# Editing a minibinder against isobutyryl-CoA mutase

The target is a bacterial isobutyryl-CoA mutase, or one domain of it. Its site combines a hydrophobic pocket around Leu27, Phe31 and Phe115 with loops bearing Pro24, Leu68, Ile97 and Met117.

Target sequence: MSESAAIRVVMAKPEAGGKGTPAPAKLVDAFREAGLDTVQAGDEQTPGALADAVVREGADAICVTSLLGAHEEVFGGLLDELRERGAGHVVVFGGGIIPTTDIEVLKERGVAEVFTMGTSPTAVAEWLHEHVRQSSGV

Starting binder, 76 residues: PEDEFDLSDSFYGIFARDYFEGLEKEDPDEANAIRRVFRRVRRESGKPVSQFTDAEKRRLIREIRRVVERFEAAAQ

Computed backbone of the complex, before any changes:
């Protein structure tokens, strides 16, 4: 079983109207080089659709970004939908321009982390390896 | 200037650059309006976006949302 132990991450880039587009190849490549198994979320990226994708793919984590300030709706809805499906253990993280106080609220609700400016993709991947390891008791 | 968002190759910067490139293809006027908000808020704040306080982030978000809402209304 340890051979399939690569952390699988659903890559989400939700846009207004419940749709999404592929996460940038540069980020996907950086995550893969850091040992992550990435899967694109697809065209439908409502919180429910994202939770469905996480369960379907057996993902350990989901990376969600929001440039345009819809962060509480996307993260909050996603957490709720994951819990309804028995997937509340899945690591929800992302990035965006989000006030520190709003990040604190999201983390209290169960978001593992929201990365702001200055954090490299490599540092994010390293954090994810450590965070998922902590969740599994390592 | 290539670093107009002062985000470089950070995790967020990769997302931001990609987002604007995609939006520019679908709605270049909206993309440009949002870029103008970033430039203005950064210039008036006098510091890179990476150093914005919560108040400055809330202002940026609020002004971006105003642009988005205007473009949504005009699309009716």
């Amino acid at each position: 079983m340890s051979e399939s132990a690569a952390i699988r991450v659903v890559m989400a880039k939700p846009e207004a109207g419940g749709k999404g587009t592929p996460a940038p190849a540069k980020l996907v490549d950086a995550f893969r080089e850091a040992g992550l198994d990435t899967v694109q979320a697809g065209d439908e990226q409502t919180p429910g659709a994202l939770a469905d994708a996480v369960v379907r793919e057996g993902a350990d984590a989901i990376c969600v970004t929001s440039l345009l300030g819809a962060h509480e709706e996307v993260f909050g809805g996603l957490l709720d939908e994951l819990r309804e499906r028995g997937a509340g253990h899945v690591v929800v993280f992302g990035g965006g321009i989000i006030p520190t106080t709003d990040i604190e609220v999201l983390k209290e609700r169960g978001v593992a982390e929201v990365f702001t400016m200055g954090t490299s993709p490599t540092a994010v991947a390293e954090w994810l390896h450590e965070h998922v390891r902590q969740s599994s008791g390592v | 200037p290539e670093d107009e968002f002062d985000l470089s190759d950070s995790f967020y910067g990769i997302f931001a650059r990609d987002y604007f490139e995609g939006l520019e293809k679908e709605d270049p006027d909206e993309a440009n309006a949002i870029r103008r908000v970033f430039r203005r808020v950064r210039r008036e704040s006098g510091k890179p976006v990476s150093q914005f306080t919560d108040a400055e982030k809330r202002r940026l978000i609020r002004e971006i949302r105003r642009v988005v809402e205007r473009f949504e209304a005009a699309a009716q």

All structures and outcomes here are computed rather than measured, and may be mistaken. Each mutant is compared with the reference, the best design so far.

## Y12I and F15P

Problem: In the binder's first helix, Tyr12 touches target Leu67, Gly96, Ile97 and Met117, and Phe15 touches target Lys13, Pro24 and Thr65. If we make Y12I and F15P, do we lose predicted affinity?

Solution: No, it is kept, and the reference stands. The binder shifts, Ile12 meets target Gly95, and Pro15 has no steady partner. New contacts, including binder Asp18 pairing with target Lys26, may offset the losses.

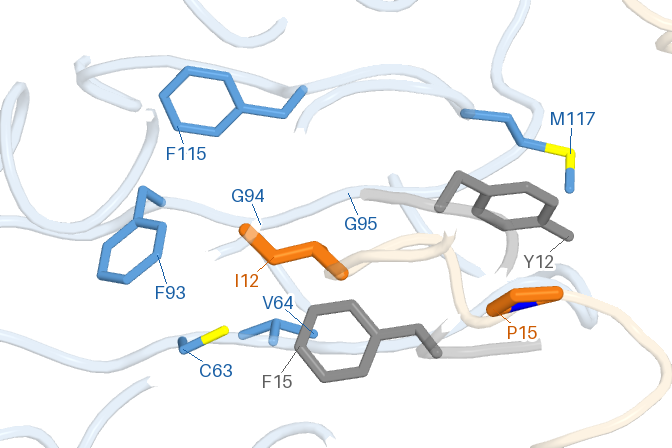
Y12I and F15P near target Gly95 and Met117, with the old binder overlaid on the new pose; old side chains are gray, new ones orange and target residues blue. Here and below, any dashes link polar atoms that lie close in one sampled model; a bond that most other predictions lack is treated as absent in the text.

## F11S and D54E

Problem: Binder Phe11, in the first helix, fills the pocket, while Asp54, in the third, hydrogen-bonds to target Thr100 and Thr101. Is predicted binding better after F11S and D54E, or not?

Solution: Not. It's far worse, with no reliable placement. Serine probably leaves the pocket empty, though the longer glutamate could also be responsible.

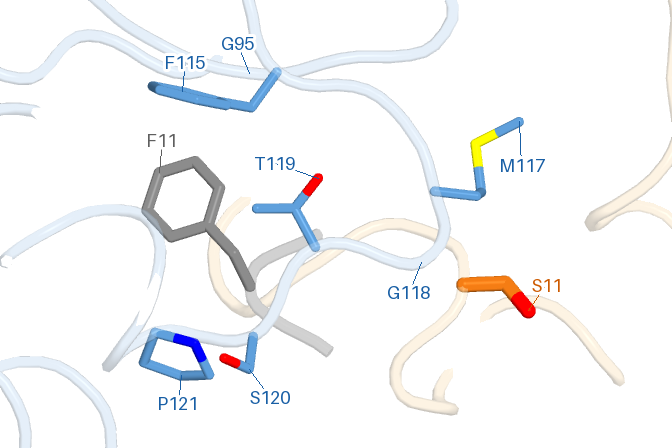
F11S overlaid on the earlier pose, near target Phe115 and Thr119.

## S10A and F11H

Problem: Binder Ser10 lies against target Gly118, just before the pocket-filling Phe11. Is modelled complex formation favoured or disfavoured by S10A and F11H?

Solution: Disfavoured, and the binder's position becomes uncertain. Histidine keeps a ring but probably is too polar for the pocket; S10A's share is unknown.

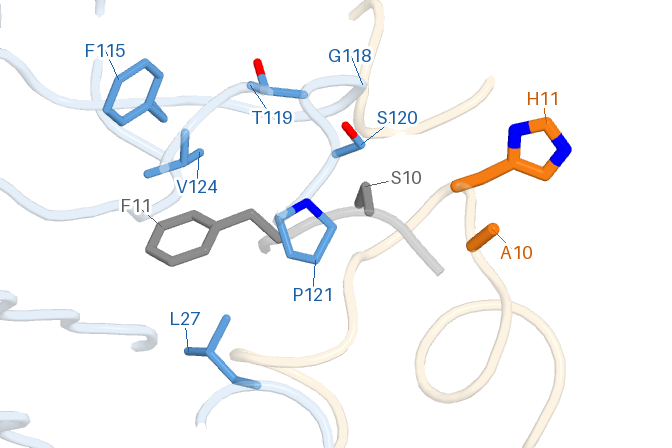
S10A and F11H overlaid on the earlier pose, near target Leu27 and Gly118.

## R65N and V68T

Problem: Third-helix Arg65 grazes target Leu68 and Gly69, and binder Val68 grazes that same leucine. What verdict would you give R65N and V68T for predicted binding?

Solution: Neutral; binding is flat, and neither edit is kept. Asn65 still brushes the loop and Thr68 has no steady contact. Such light contacts probably offer little to lose.

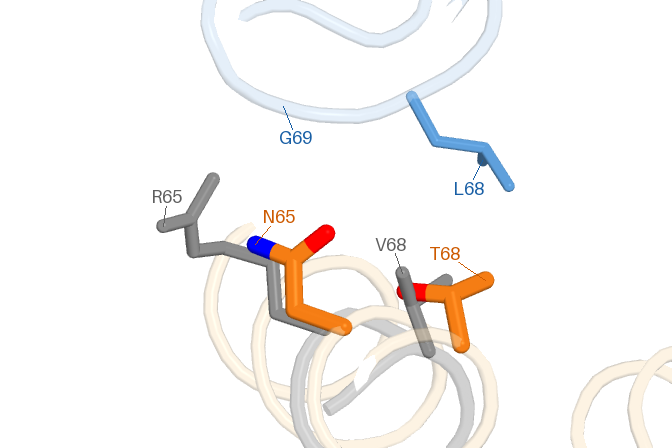
R65N and V68T beside target Leu68 and Gly69.

## I14P, Y19A and G22S

Problem: Along the first helix, Ile14 touches target Pro24, Lys26 and Leu27, Tyr19 touches target Leu67, and Gly22 has no steady partner. How does the I14P, Y19A and G22S mutant fare against the reference?

Solution: It is predicted to fare far worse, with no convincing bound position. Proline lacks a backbone amide hydrogen and may distort the helix, though no edit is isolated.

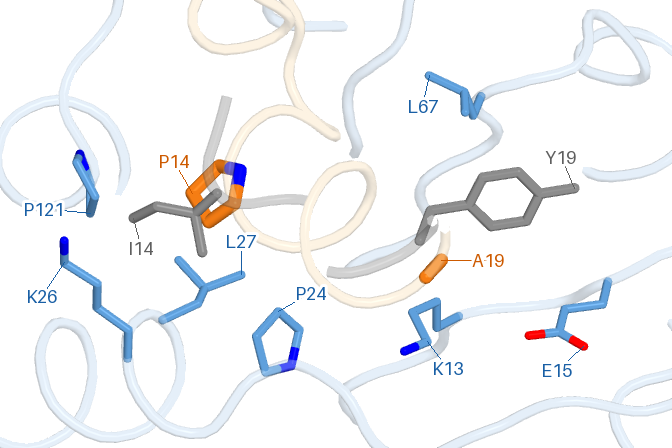
I14P and Y19A overlaid on the earlier pose, near target Pro24, Lys26 and Leu67.

## Y12L, D18F and I64M

Problem: Binder Tyr12 lies by target Gly96 and Ile97, Asp18 forms a salt bridge with target Lys13 and touches Pro24, and third-helix Ile64 meets target Leu68. What happens to binding with Y12L, D18F and I64M?

Solution: Predicted binding improves, and this mutant becomes the reference. Leu12 keeps target Gly96, Met64 keeps target Leu68, and Phe18 spreads across target Thr21 through Pro24. A ring may suit that proline-rich loop better than a charge, but the credit cannot be divided.

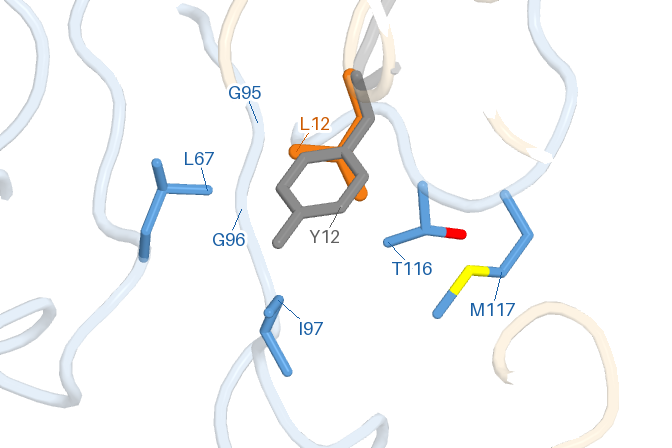
Y12L near target Gly96, Ile97 and Thr116.

## G22S and K57I

Problem: Binder Gly22 now skims target Thr21. Third-helix Lys57 touches target Ile97 and Pro99 and hydrogen-bonds to the Ile98 backbone. If we make G22S and K57I, do we lose predicted affinity?

Solution: No, we gain it, and both edits join the reference. Ser22 still only skims the target, while Ile57 gives up the hydrogen bond and nestles against target Ile97, Ile98 and Pro99. Matching that nonpolar stretch plausibly helps, although serine may also steady the helix.

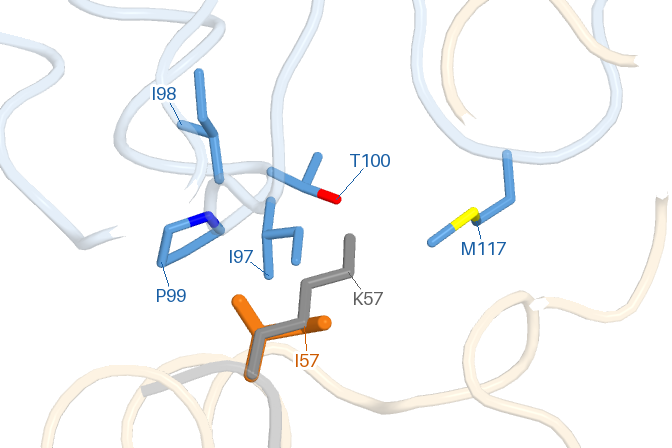
K57I beside target Ile97, Ile98 and Pro99.

## L7E and A31F

Problem: Neither Leu7, in the binder's opening loop, nor Ala31, in its second helix, steadily touches the target in this reference. Is predicted binding better after L7E and A31F, or not?

Solution: Better, yes, and both are carried forward. Neither new residue makes steady contact, so any effect is presumably indirect. Elsewhere, binder Phe11 reaches target Phe93, and binder Arg65 gains a hydrogen bond to the target's Leu68 backbone.

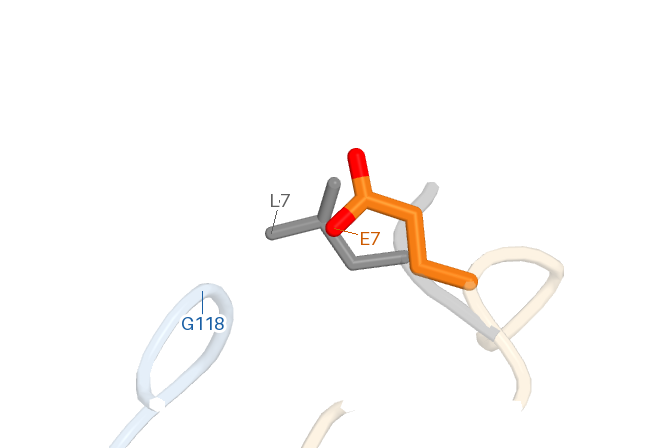
L7E with target Gly118.

## K25E and R65K

Problem: First-helix Lys25 has no steady partner, while binder Arg65 holds its new hydrogen bond and rests on target Leu68 and Gly69. Is modelled complex formation favoured or disfavoured by K25E and R65K?

Solution: Disfavoured. Glu25 remains unengaged, Lys65 only brushes the loop, and binder Phe15 loses target Met11. Keeping the charge may not replace arginine's hydrogen bond, which was absent when R65N was tolerated.

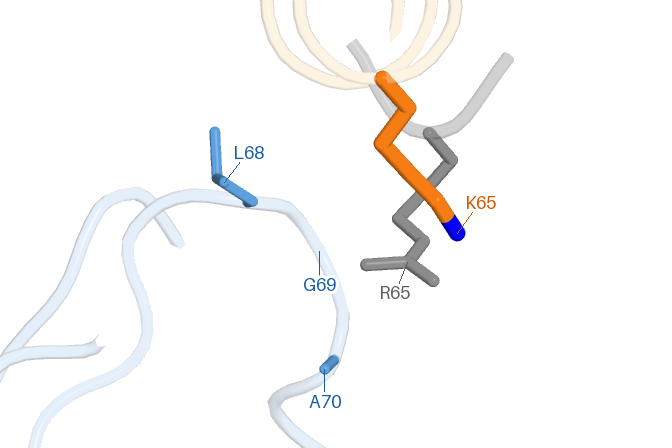
R65K beside target Leu68, Gly69 and Ala70.

## I14P, E30R and R65K

Problem: Binder Ile14 touches target Pro24, Lys26 and Pro121, second-helix Glu30 has no steady contact, and Arg65 bonds to target Leu68. What verdict would you give I14P, E30R and R65K?

Solution: Unfavourable; predicted binding goes down. Arg30 stays unengaged and Lys65 lacks the bond. The binder shifts, putting Pro14 against target Thr119 through Pro121 and breaking the salt bridge from binder Asp9 to target Lys26. Helix distortion may contribute.

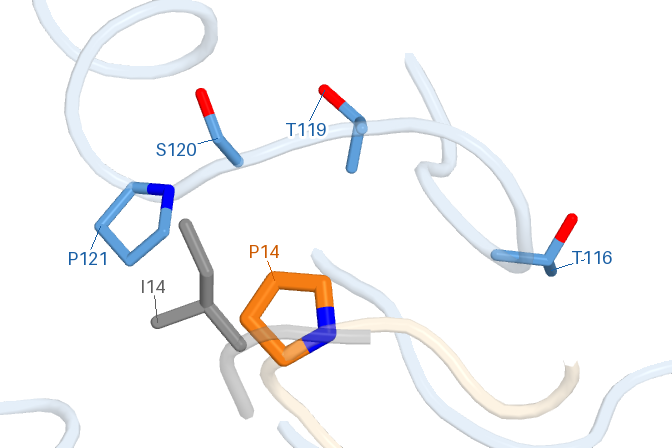
I14P near target Thr119, Ser120 and Pro121, with the old binder overlaid on the new pose.

## F18Y and R65I

Problem: Binder Phe18 rests on target Thr21 and Pro24, and Arg65 bonds to the target's Leu68 backbone. How does the F18Y and R65I mutant compare with the reference?

Solution: It fares worse in the prediction. Tyr18 keeps the same partners, while Ile65 touches target Leu68 without the hydrogen bond, making it the likelier cause. Binder Phe5, Phe11 and Phe15 also lose contacts.

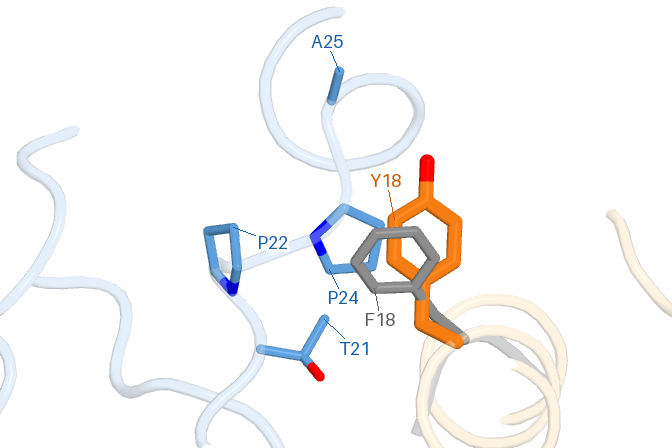
F18Y beside target Thr21, Pro22 and Pro24.

## F11L, F15L and S50V

Problem: Binder Phe11 fills the pocket, Phe15 lies alongside on target residues including Met11, Pro24 and Leu27, and loop residue Ser50 touches target Met117. What happens to binding with F11L, F15L and S50V?

Solution: Predicted binding stays about level, so the reference stands. Both leucines reach fewer partners but keep target Leu27, and Leu11 retains the backbone hydrogen bond to target Thr119. Val50 still meets target Met117. Hydrophobic bulk seems to matter more here than aromatic rings.

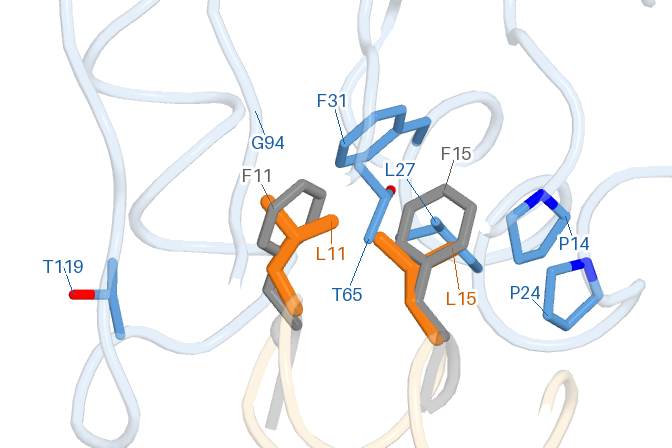
F11L and F15L near target Pro24, Leu27, Phe31 and Thr119.

## S22A and S50R

Problem: Binder Ser22 skims target Thr21, and Ser50 touches target Met117. If we make S22A and S50R, do we lose predicted affinity?

Solution: No, it holds, and the reference is unchanged. Ala22 and Arg50 only graze those same partners, suggesting that these edge positions contribute little.

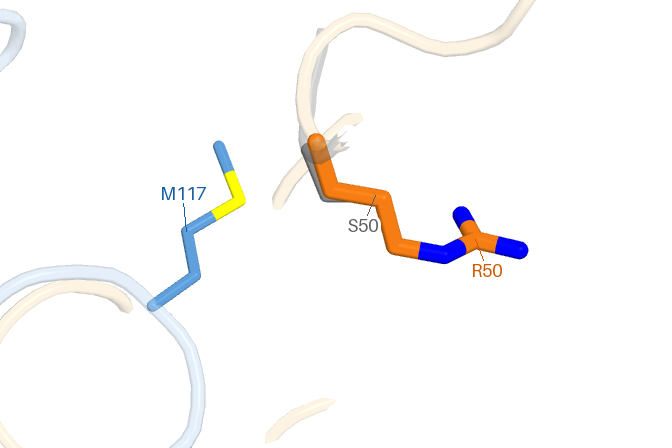
S50R beside target Met117.

## F11H and E30R

Problem: Binder Phe11 sits among target Leu27, Phe31, Phe93 and Val124, while Glu30 has no steady partner. Is predicted binding better after F11H and E30R, or not?

Solution: Not. It's worse. The binder shifts, His11 leaves the pocket and merely brushes target Met117, and Arg30 stays unengaged. Burying a polar ring again looks costly.

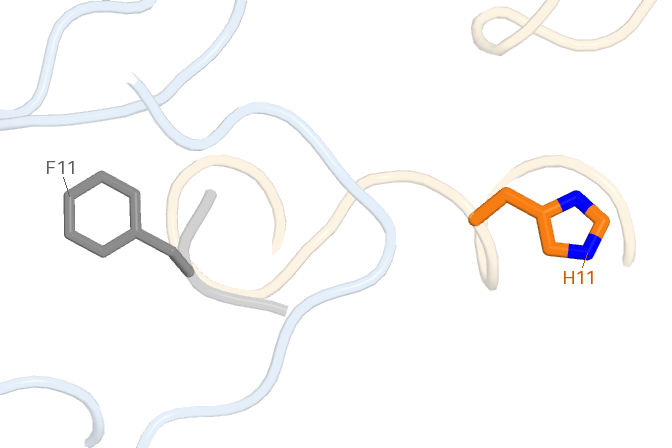
F11H with the old binder overlaid on the new pose and no target residue close enough to draw.

## I14P and R65K

Problem: Binder Ile14 touches target Pro24, Lys26 and Pro121, and Arg65 bonds to target Leu68. Is modelled complex formation favoured or disfavoured by I14P and R65K alone?

Solution: Disfavoured, so the earlier drop does not require E30R. The binder shifts, Pro14 meets target Thr119, and Lys65 lacks the bond. R65K with K25E brought no such shift, which points to proline as its source.

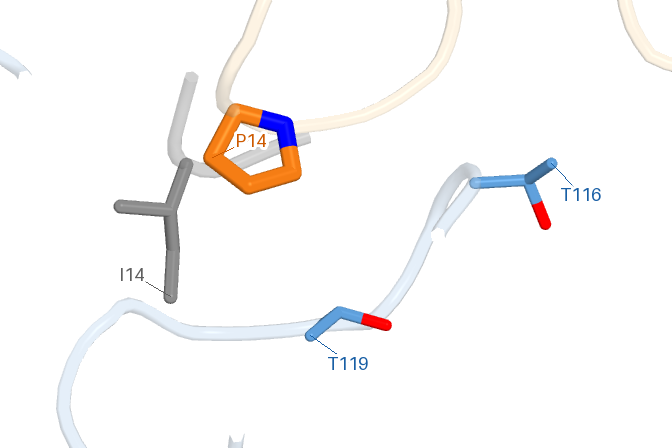
I14P near target Thr116 and Thr119, with the old binder overlaid on the new pose.

## F11Q, F18N and S22D

Problem: Binder Phe11 occupies the pocket, Phe18 covers target Thr21 and Pro24, and Ser22 skims that threonine. What verdict would you give F11Q, F18N and S22D?

Solution: Strongly unfavourable; predicted binding falls sharply. In a shifted pose, Gln11 makes only a backbone hydrogen bond to target Gly118, Asn18 meets target Pro24 and Leu27, and Asp22 pairs with target Lys13. These contacts apparently cannot repay the lost hydrophobic burial.

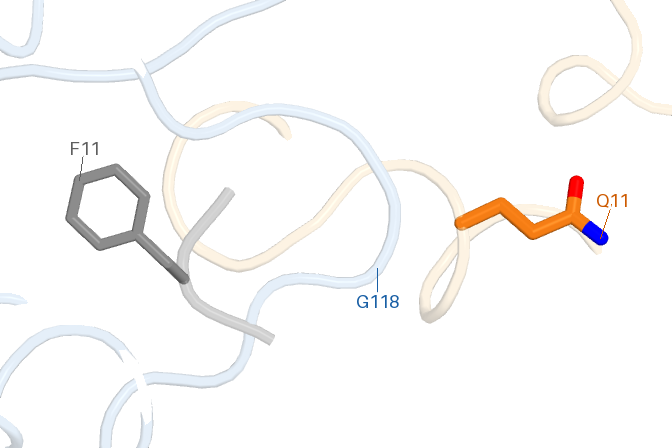
F11Q near target Gly118, with the old binder overlaid on the new pose.

## Y19A and S50N

Problem: Binder Tyr19 touches target Pro14, Glu15, Leu67 and Leu68, and Ser50 touches target Met117. How does the Y19A and S50N mutant fare against the reference?

Solution: About equally in the prediction, so it is not adopted. Ala19 meets target Pro14 and Ala16, and Asn50 grazes target Met117. Binder Phe20 also reaches target Ala16, perhaps compensating for the missing ring.

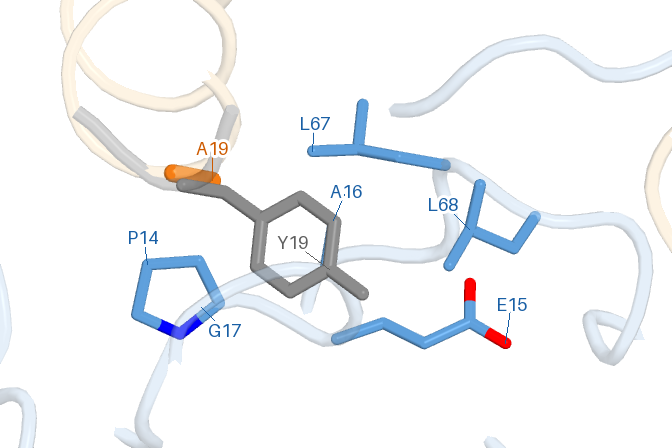
Y19A near target Pro14, Ala16, Leu67 and Leu68.

## The design and its target

The best design carries L7E, Y12L, D18F, G22S, A31F, K57I and I64M, and is predicted to bind far better than the start.

Final sequence: PEDEFDESDSFLGIFARFYFESLEKEDPDEFNAIRRVFRRVRRESGKPVSQFTDAEIRRLIREMRRVVERFEAAAQ

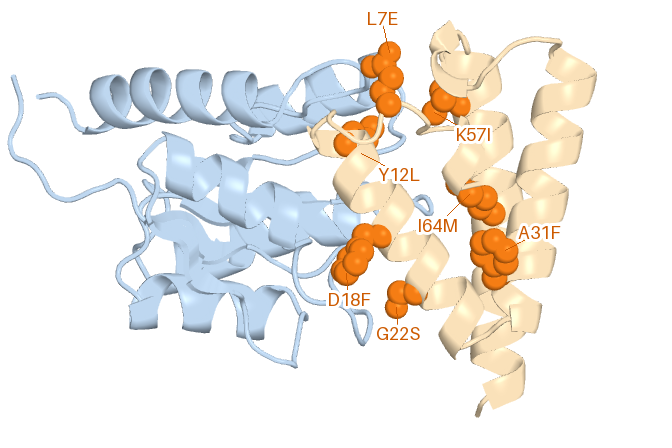
The final complex, with the target pale blue, the binder pale orange and changed side chains as orange spheres.

The predictions favour a bulky hydrophobic residue at binder position 11: phenylalanine, or leucine in the one combination tried. Binder Ile14 and Phe15 extend that surface, and Phe18 on target Pro24 and Ile57 on target Ile97 through Pro99 both belong to improved mutants.

Among polar contacts, they favour keeping binder Arg65 once it bonds to the target's Leu68 backbone. Binder Asp54 and Arg58 engage target Thr100 through Asp102, and Asp9 pairs with target Lys26, though their individual worth is untested.

Binder positions 19, 22 and 50 look more forgiving. The predictions argue against polar residues at position 11 and proline at 14, which appear only in mutants expected to bind worse.